# Shaping a nanobody against a DUF192 protein

The starting design is a 119-residue nanobody, modelled against a DUF192 domain-containing protein from a Verrucomicrobiota bacterium. It sits on a short target helix and the neighbouring loops and strands.

Target sequence: MISVFRKDGLPLVHNVEWGSGSWRRARGLIGAASLSTDHGLVLVPCRAIHTWFMRFSLDIIFFSHEGRVVRMAARVKPFRMVWGGWLAWGVMEMQSGWFPWAHLKEGDQLIFKSKEGKSC

Starting nanobody: QVQLQESGGGLVQSGGSLRLSCAASRNILRRFDFGWYRQAPGNQRELVASITPIGIIYYVDSVKGRFTISRDIAENTVYLQMNSLNPEDTAVYYCKGSDPDEGTVIDYWGKGTQVTVSS

Here is the predicted structure of the unmutated complex.
């Protein structure tokens, strides 16, 4: 599990799964009925996602290899394709409705802190 | 177009209270994320408090227990109640609205209101 912060220490999401395997990247959140508040999934490397067969809307943040926010896409409905841009390296996905968008803007630097290490 | 206008700033003695208001030009409080930011001279603009459309509230540690964010959806207004003010709270306070429209997030800023706390 990973926590995600803005560079200045502002907490954004506390319970983030880090997904770097090809199976996890292909699956994402497909088949999940819901995802709890304050939970997210990071997929790396990833420049695009689809929401085919999703059961809920997603809040999506694409970031560069350095962790800089390159695209924010809120309330993405099922059955969509979202391109993060060619500067995107990873994506964080959350269920829509709880993320405090007032805390974040394009260009902000994200900091990822591991509570328990996994290879990324 | 969405416009945000802050009011309620002014000069207050240390230990005093002020209530800031952020009036929205449209009925948007159920959709937008709102935040109060402040900027003291020579410093970067920093988040103070925020509220999401479903009512999840955040406060920065330095104002917890002293400031309260709230909203009146019928009046299209977000409030920041500031109690136990001290000179370190002196800043221009800005209202930020973030519109999480599908596939994008659009930010709106108010013009700011000055809060000055004298010792």
């Amino acid at each position: 599990m990973i926590s995600v912060f803005r560079k200045d220490g502002l907490p954004l999401v506390h319970n983030v799964e880090w997904g770097s395997g090809s199976w996890r990247r292909a699956r994402g959140l497909i088949g999940a009925a819901s995802l709890s508040t304050d939970h997210g999934l990071v997929l790396v490397p990833c420049r695009a996602i689809h929401t085919w067969f999703m059961r809920f809307s997603l809040d999506i943040i694409f970031f560069s290899h350095e962790g800089r926010v390159v695209r924010m896409a809120a309330r993405v409905k099922p059955f969509r394709m979202v391109w993060g841009g060619w500067l995107a390296w990873g994506v964080m996905e959350m269920q829509s409705g709880w993320f405090p968008w007032a805390h974040l803007k394009e260009g902000d630097q994200l900091i990822f802190k591991s509570k328990e290490g996994k290879s990324c | 177009q969405v416009q945000l206008q802050e009011s309620g700033g002014g000069l207050v003695q240390s230990g005093g209270s002020l209530r800031l208001s952020c009036a929205a030009s449209r009925n948007i409080l159920r959709r937008f994320d709102f935040g109060w930011y402040r900027q003291a001279p020579g410093n970067q603009r920093e988040l103070v408090a925020s509220i999401t459309p479903i009512g999840i509230i955040y406060y920065v540690d330095s104002v917890k227990g002293r400031f309260t964010i709230s909203r009146d959806i019928a009046e299209n207004t977000v409030y920041l109640q500031m109690n136990s003010l001290n000179p370190e709270d002196t800043a221009v306070y800005y209202c930020k609205g973030s519109d999480p429209d599908e596939g994008t997030v659009i930010d709106y800023w108010g013009k700011g209101t000055q809060v000055t706390v004298s010792s």

Numbering runs sequentially along each chain, rather than by an antibody scheme. Every structure and outcome here comes from computer prediction, with nothing measured in the laboratory.

The target's helix holds Trp101, Ala102 and His103. The binder's Asp33, Tyr37 and Lys96 hydrogen-bond to its backbone, while Leu47, Ser50 and Tyr58 gather around His103. To one side, CDR2 touches the target's Trp98 and Pro100. To the other, CDR3 runs along the target's strand from Arg71 to Ala74 and places Glu102 near the target's Lys77 and Arg80.

Each trial is compared with the current lead, initially this design. All swaps are in the binder.

## L29I and D107S

What comes of rearranging a branched side chain in CDR1 and removing a charge from CDR3? The design ranks better and becomes the current lead.

Position 29 has no steady target contact before or after, and Ser107 gives up the faint touch Asp107 had with the target's Leu104 and Lys105. Elsewhere, the binder's Tyr37 gains a hydrogen bond to the target's Arg6, and Val105 pairs its backbone with the target's Met72, though some packing by the binder's Asp33 and Pro100 is lost. The benefit may be indirect, and neither swap can claim it alone.

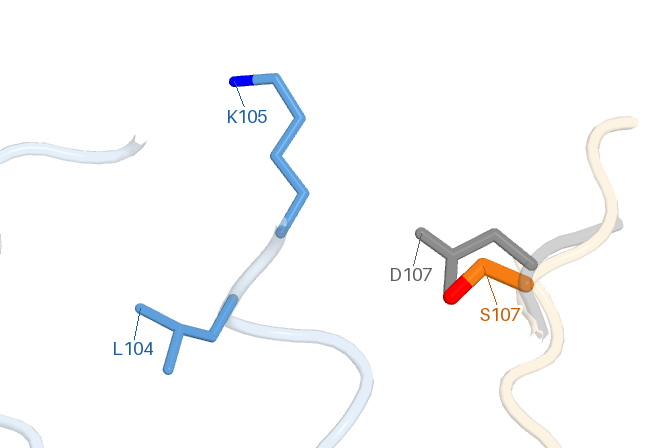
D107S is shown near the target's Leu104 and Lys105, with the old side chain gray, the new one orange and target residues blue. Throughout, dashed lines are the polar contacts of just the one model drawn; a bond that most other predictions lack is treated as absent in the text.

## D33Y and P100T

How does the design fare with tyrosine in CDR1 and threonine in CDR3? It ranks far worse, with no reliable placement on the target.

In the current lead, Asp33 rests against the target's Pro100 and Trp101 and hydrogen-bonds to the Trp101 backbone. The binder's own Pro100 makes a backbone hydrogen bond to the target's Arg75. A large ring may crowd the helix, or losing proline may loosen CDR3.

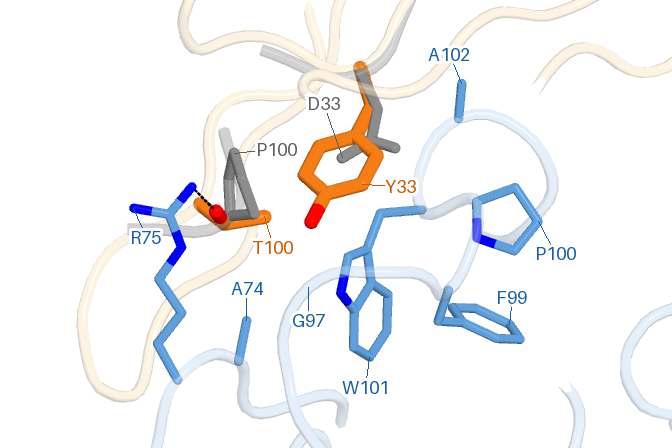
D33Y and P100T appear with the target's Arg75, Pro100 and Trp101.

## D33G and G103P

Suppose CDR1 gains a glycine while CDR3 trades one for proline? The predicted effect is strongly negative, and the binder's position becomes uncertain.

Gly33 has no side chain to reach the target's Trp101 backbone. The binder's Gly103 had paired backbone to backbone with the target's Ala74, an arrangement proline could disrupt. Either loss might matter.

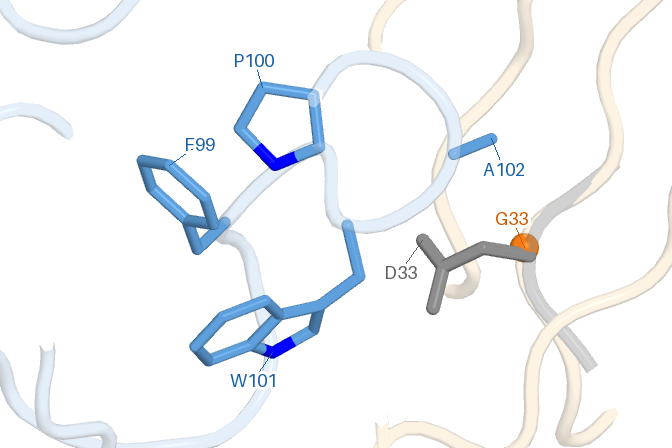
D33G is drawn beside the target's Phe99 to Ala102.

## D33K and Y58F

What about reversing a charge in CDR1 and removing a hydroxyl in CDR2? This variant ranks far worse and has no dependable pose.

Phenylalanine keeps the ring that Tyr58 lays against the target's Leu10, Pro11 and His103. Lysine is the more drastic change, being too long to copy Asp33's approach to the helix easily. That makes it the likelier culprit, though the pair cannot be separated here.

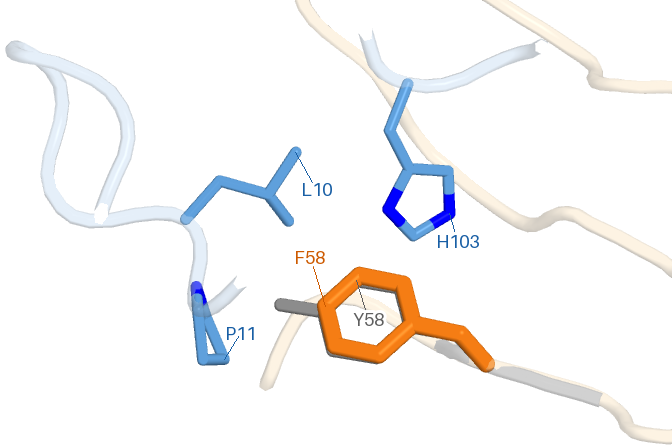
Y58F, laid onto the earlier design's pose, is shown with the target's Leu10, Pro11 and His103.

## K96M and S98M

Can two methionines serve in CDR3? The ranking falls sharply, and no convincing complex emerges.

The binder's Lys96 had hydrogen-bonded to the backbone of the target's Ala102 and Leu104, while Ser98 nestled against the target's Trp101. Methionine has similar reach to lysine but cannot donate those bonds, and it needs more room than serine.

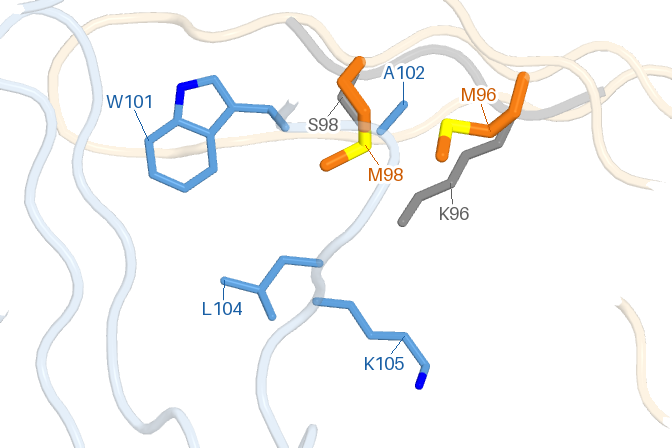
K96M and S98M are shown near the target's Trp101, Ala102, Leu104 and Lys105.

## D33S

What does serine alone do at position 33? The predicted effect is positive, and this design takes over as the current lead.

Asp33 hydrogen-bonded to the backbone of the target's Trp101. Ser33 bonds to the backbone of both Trp101 and Ala102 and still lies against Trp101. A small, neutral hydroxyl can donate or accept hydrogen bonds, and probably fits this spot without the cost of burying a charge. The gain comes despite lost contacts with the target's Pro100, between binder Ile56 and target Trp98, and between CDR3 and target Arg75.

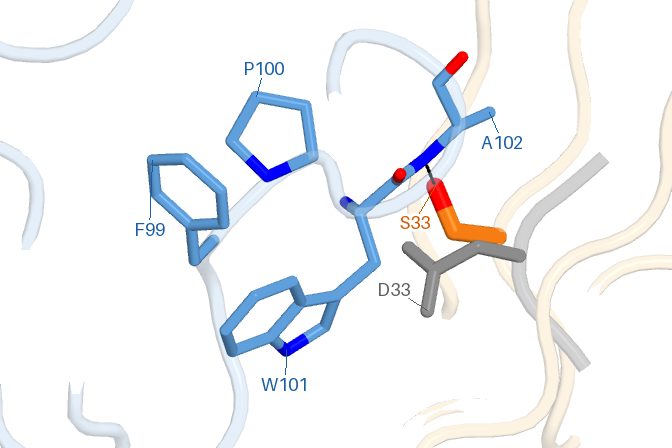
D33S is shown against the target's Phe99, Pro100, Trp101 and Ala102.

## T52G and E102Y

What follows from glycine in CDR2 and tyrosine in CDR3? The design ranks far below the current lead, without a trustworthy pose.

The binder's Thr52 had leaned on the target's Pro100, and Glu102 formed salt bridges with the target's Lys77 and Arg80. Glycine removes that packing surface, and tyrosine brings no negative charge to the basic patch. Both plausibly contribute.

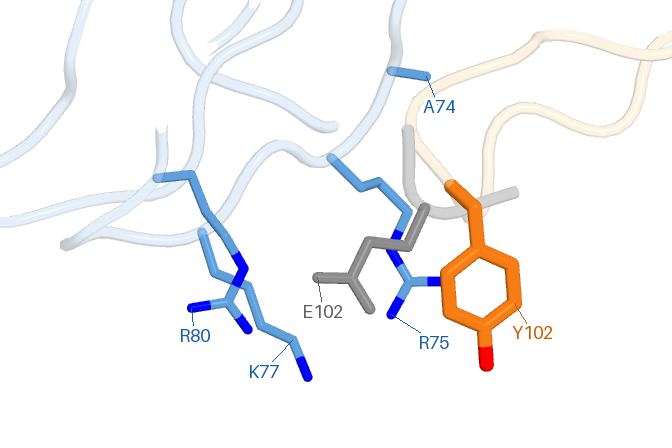
E102Y, overlaid on the earlier design's pose, appears near the target's Arg75, Lys77 and Arg80.

## S33G and T104L

And if position 33 shrinks to glycine while position 104 becomes leucine? The predicted effect is strongly negative.

Gly33 merely grazes the target's Ala102, and serine's hydrogen bonds to the helix are gone. The binder's Leu104 only brushes the target's Ala73 and Ala74, much as threonine did. The missing hydroxyl is the clearer explanation, although leucine may share responsibility.

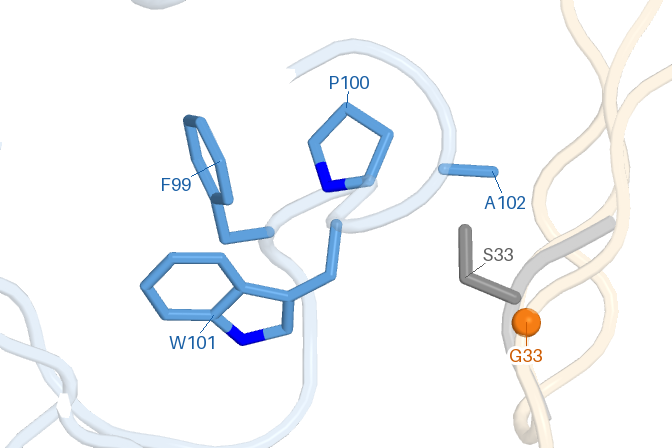
S33G is drawn next to the target's Pro100, Trp101 and Ala102.

## I54L and P100N

How do leucine in CDR2 and asparagine in CDR3 compare with the current lead? They rank worse.

The binder's Ile54 lay against the target's Trp98, whereas Leu54 meets Gly97. The binder's Pro100 rested on the target's Trp101, which Asn100 hardly reaches. Binder Tyr58 also loses target Pro11. New contacts from binder Glu102 and Val105 apparently cannot make up for reduced packing on the tryptophans.

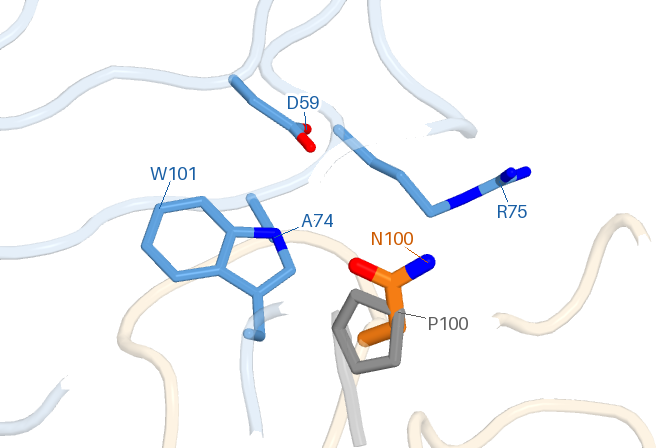
P100N is shown among the target's Asp59, Ala74, Arg75 and Trp101.

## S33F and S98E

What happens when two serines become phenylalanine and glutamate? The variant ranks far worse, and its placement is unreliable.

Both binder serines touched the target's Trp101. Phenylalanine cannot reproduce Ser33's hydrogen bonds, and glutamate would bring a charge up to a largely nonpolar ring. Both may also be too big.

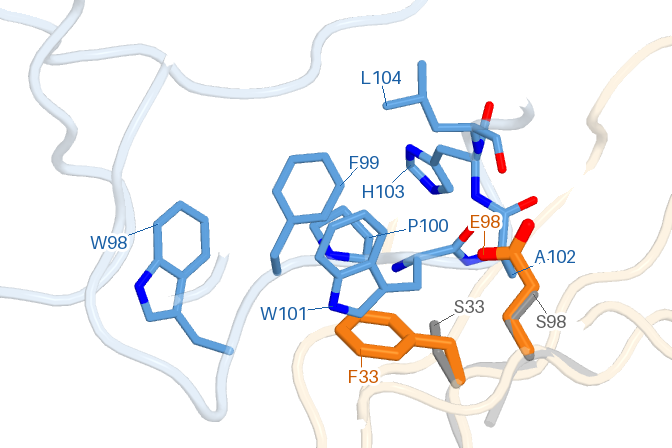
S33F and S98E, placed on the earlier design's pose, are shown with the target's Trp98 to Leu104.

## Y58M and P100W

What if CDR2 gives up an aromatic ring and CDR3 acquires one? The predicted effect is heavily negative, leaving no settled pose.

Flexible methionine may poorly replace Tyr58's flat face against the target's Leu10, Pro11 and His103. Tryptophan, meanwhile, is much bulkier than the binder proline that fitted beside the target's Trp101.

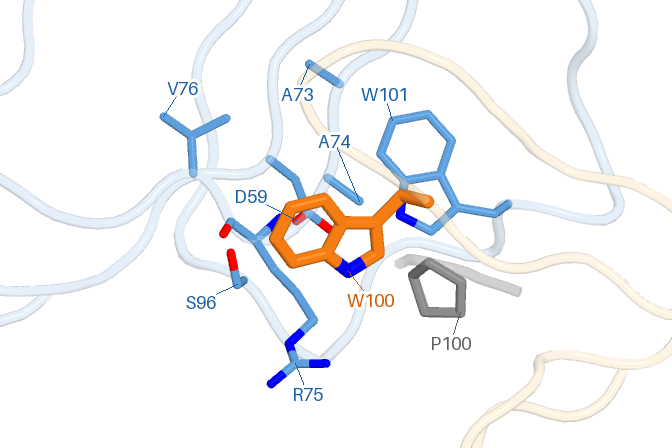
P100W, superimposed on the earlier design's pose, is drawn with the target's Ala74, Arg75 and Trp101.

## S50R and T52Y

Is there room for arginine and tyrosine in CDR2? This pair ranks far worse, with no credible docking arrangement.

The binder's Ser50 hydrogen-bonded to the target's His103, and Thr52 touched the target's Pro100. Since short side chains already span these gaps, longer ones may push the partners apart.

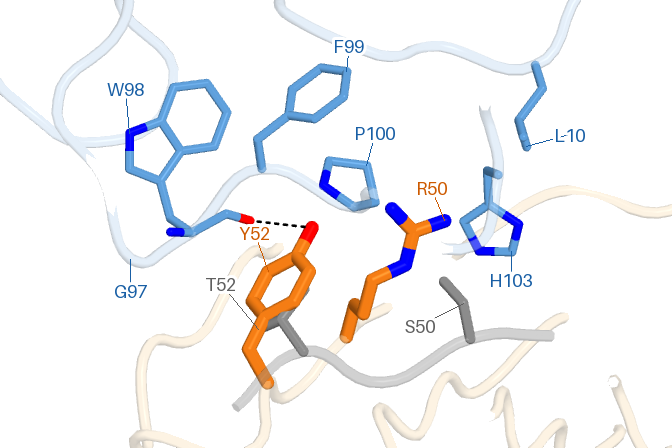
S50R and T52Y appear with the target's Trp98, Pro100 and His103.

## S50H and K96F

How do histidine at 50 and phenylalanine at 96 perform? The design drops far down the ranking, and its pose is in doubt.

Histidine can hydrogen-bond, but may not fit where binder Ser50 met target His103. Phenylalanine lacks the amino group that binder Lys96 offered to the backbone of target Ala102.

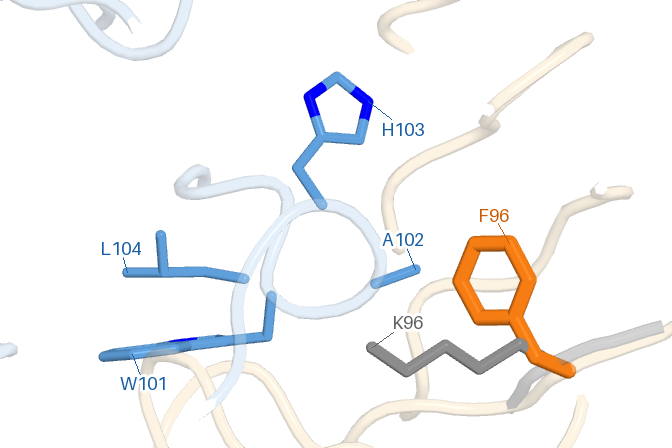
K96F, set onto the earlier design's pose, is shown beside the target's Trp101 to Leu104.

## S33Q and F34D

What do glutamine and aspartate do side by side in CDR1? Their predicted effect is strongly negative, and no clear pose results.

Glutamine is polar but may overshoot the backbone groups Ser33 reaches. The binder's Phe34 scarcely touched the target's Ala102, but this position usually faces a nanobody's core, where a charge could disturb the fold.

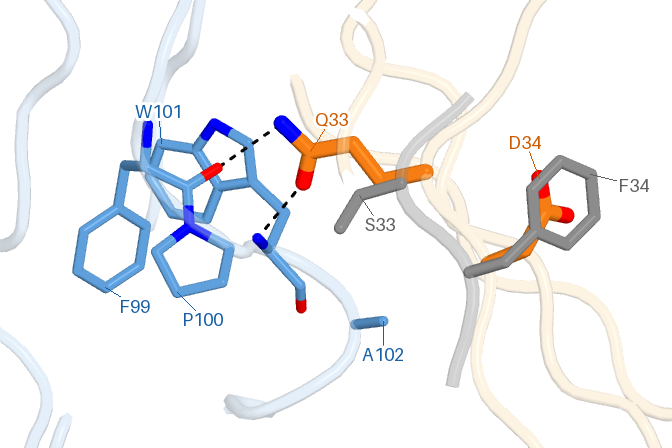
S33Q and F34D are drawn near the target's Phe99 to Ala102.

## K96L and P100W

Does CDR3 benefit from leucine and tryptophan together? It ranks far worse, again without a reliable placement.

Like methionine and phenylalanine, leucine cannot supply Lys96's hydrogen bond to the target's Ala102. Tryptophan may again crowd the target's Trp101. Neither swap has been tried alone, so both explanations remain inferences.

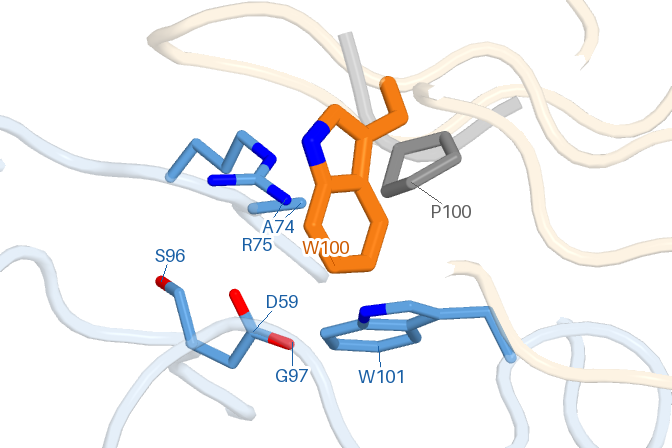
P100W is shown with the target's Asp59, Ala74, Arg75 and Trp101.

## G103P

What does proline at 103 do by itself? The predicted effect is severely negative, with no well-defined complex.

The binder's Gly103 pairs its backbone with the target's Ala74. Proline lacks a backbone NH and cannot adopt many of glycine's angles, so it probably breaks CDR3's fit along the strand. This swap is sufficient for a large loss, and could account for the earlier result with D33G.

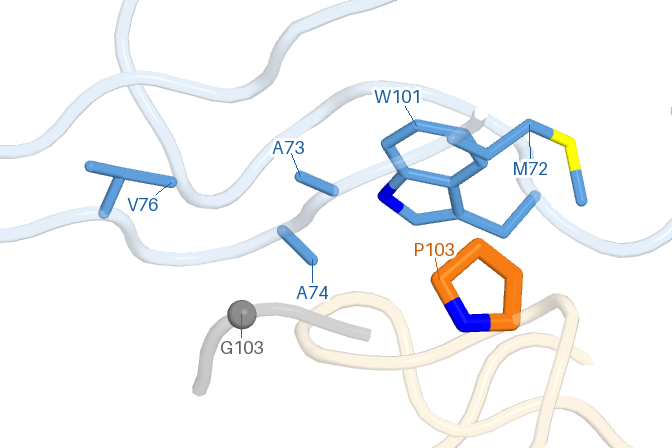
G103P, laid onto the earlier design's pose, appears with the target's Met72, Ala73 and Ala74.

## S33L and Y58L

Can leucine stand in at both 33 and 58? The variant ranks far worse and cannot be placed with confidence.

Leucine offers no hydroxyl for the target's Trp101 and Ala102 backbone, and no broad ring for its Leu10, Pro11 and His103. Hydrophobicity alone seems a poor substitute for those features.

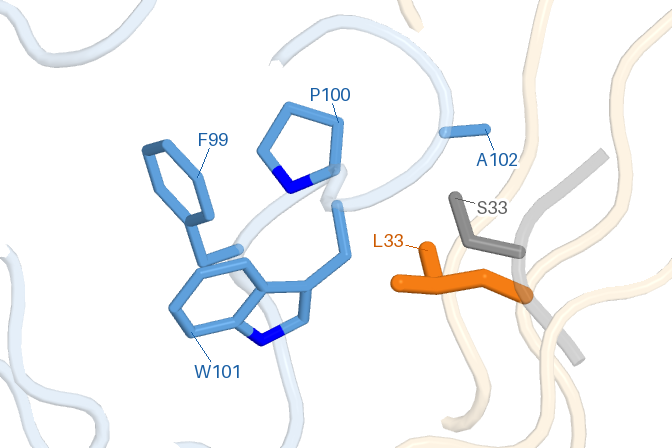
S33L is shown beside the target's Pro100, Trp101 and Ala102.

## I28V and I106T

What comes of trimming an isoleucine in each of CDR1 and CDR3? The design ranks better and becomes the current lead.

Neither position holds a steady target contact before or after, so the contacts do not explain the gain. A change in loop shape is possible.

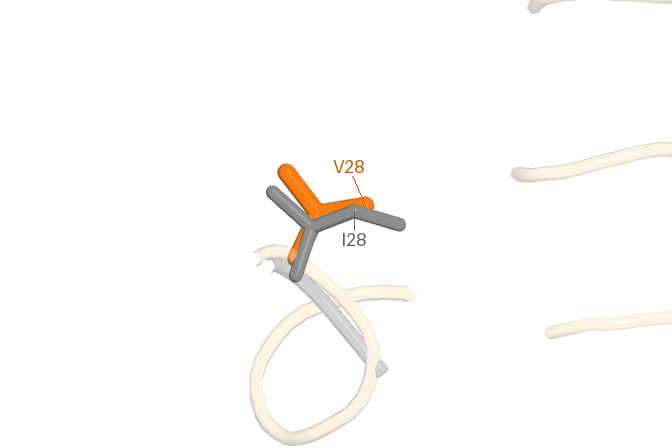
I28V is shown with no target residue close enough to be drawn.

## What this target wants from a binder

The best design carries I28V, L29I, D33S, I106T and D107S. It ranks far better than the start, and its predicted interface is moderately confident.

Final nanobody: QVQLQESGGGLVQSGGSLRLSCAASRNVIRRFSFGWYRQAPGNQRELVASITPIGIIYYVDSVKGRFTISRDIAENTVYLQMNSLNPEDTAVYYCKGSDPDEGTVTSYWGKGTQVTVSS

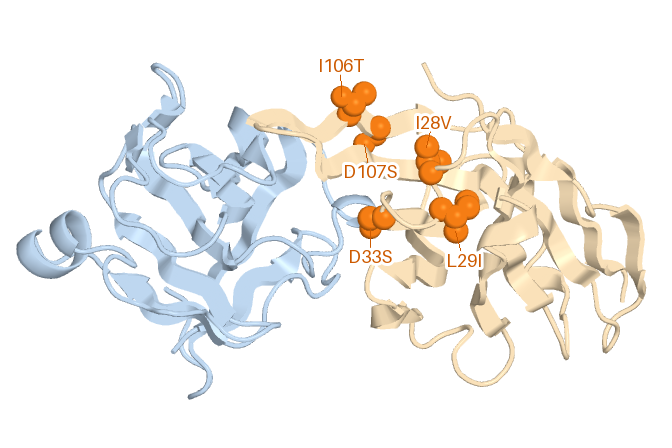
The final complex is shown with the target pale blue, the binder pale orange and side chains that differ from the start as orange spheres.

The predictions favor compact polar groups against the target's helix. Serine at binder position 33, the only swap to improve the ranking on its own, bonds to the Trp101 and Ala102 backbone. The binder's Tyr37 and Lys96 also bond to Ala102, and its small Ser50 bonds to His103.

Around these, the predictions favor keeping close packing: binder Leu47 and aromatic Tyr58 on target Leu10 and His103, Thr52 on target Pro100, Ile54 on target Trp98, and Ser98, Pro100 and Val105 on target Trp101. CDR3 appears best served by glycine at 103 for backbone pairing with the target's strand, and by an acid at 102 facing the target's Lys77.

The clearest thing to avoid is proline at binder position 103. The predictions also disfavor glycine or large side chains at 33, bulk at 50, 52, 98 and 100, and nonpolar replacements for Lys96, though those lessons rest on paired swaps. Modest changes at the loop margins, away from steady contacts, can be favored too, for reasons the contacts leave open.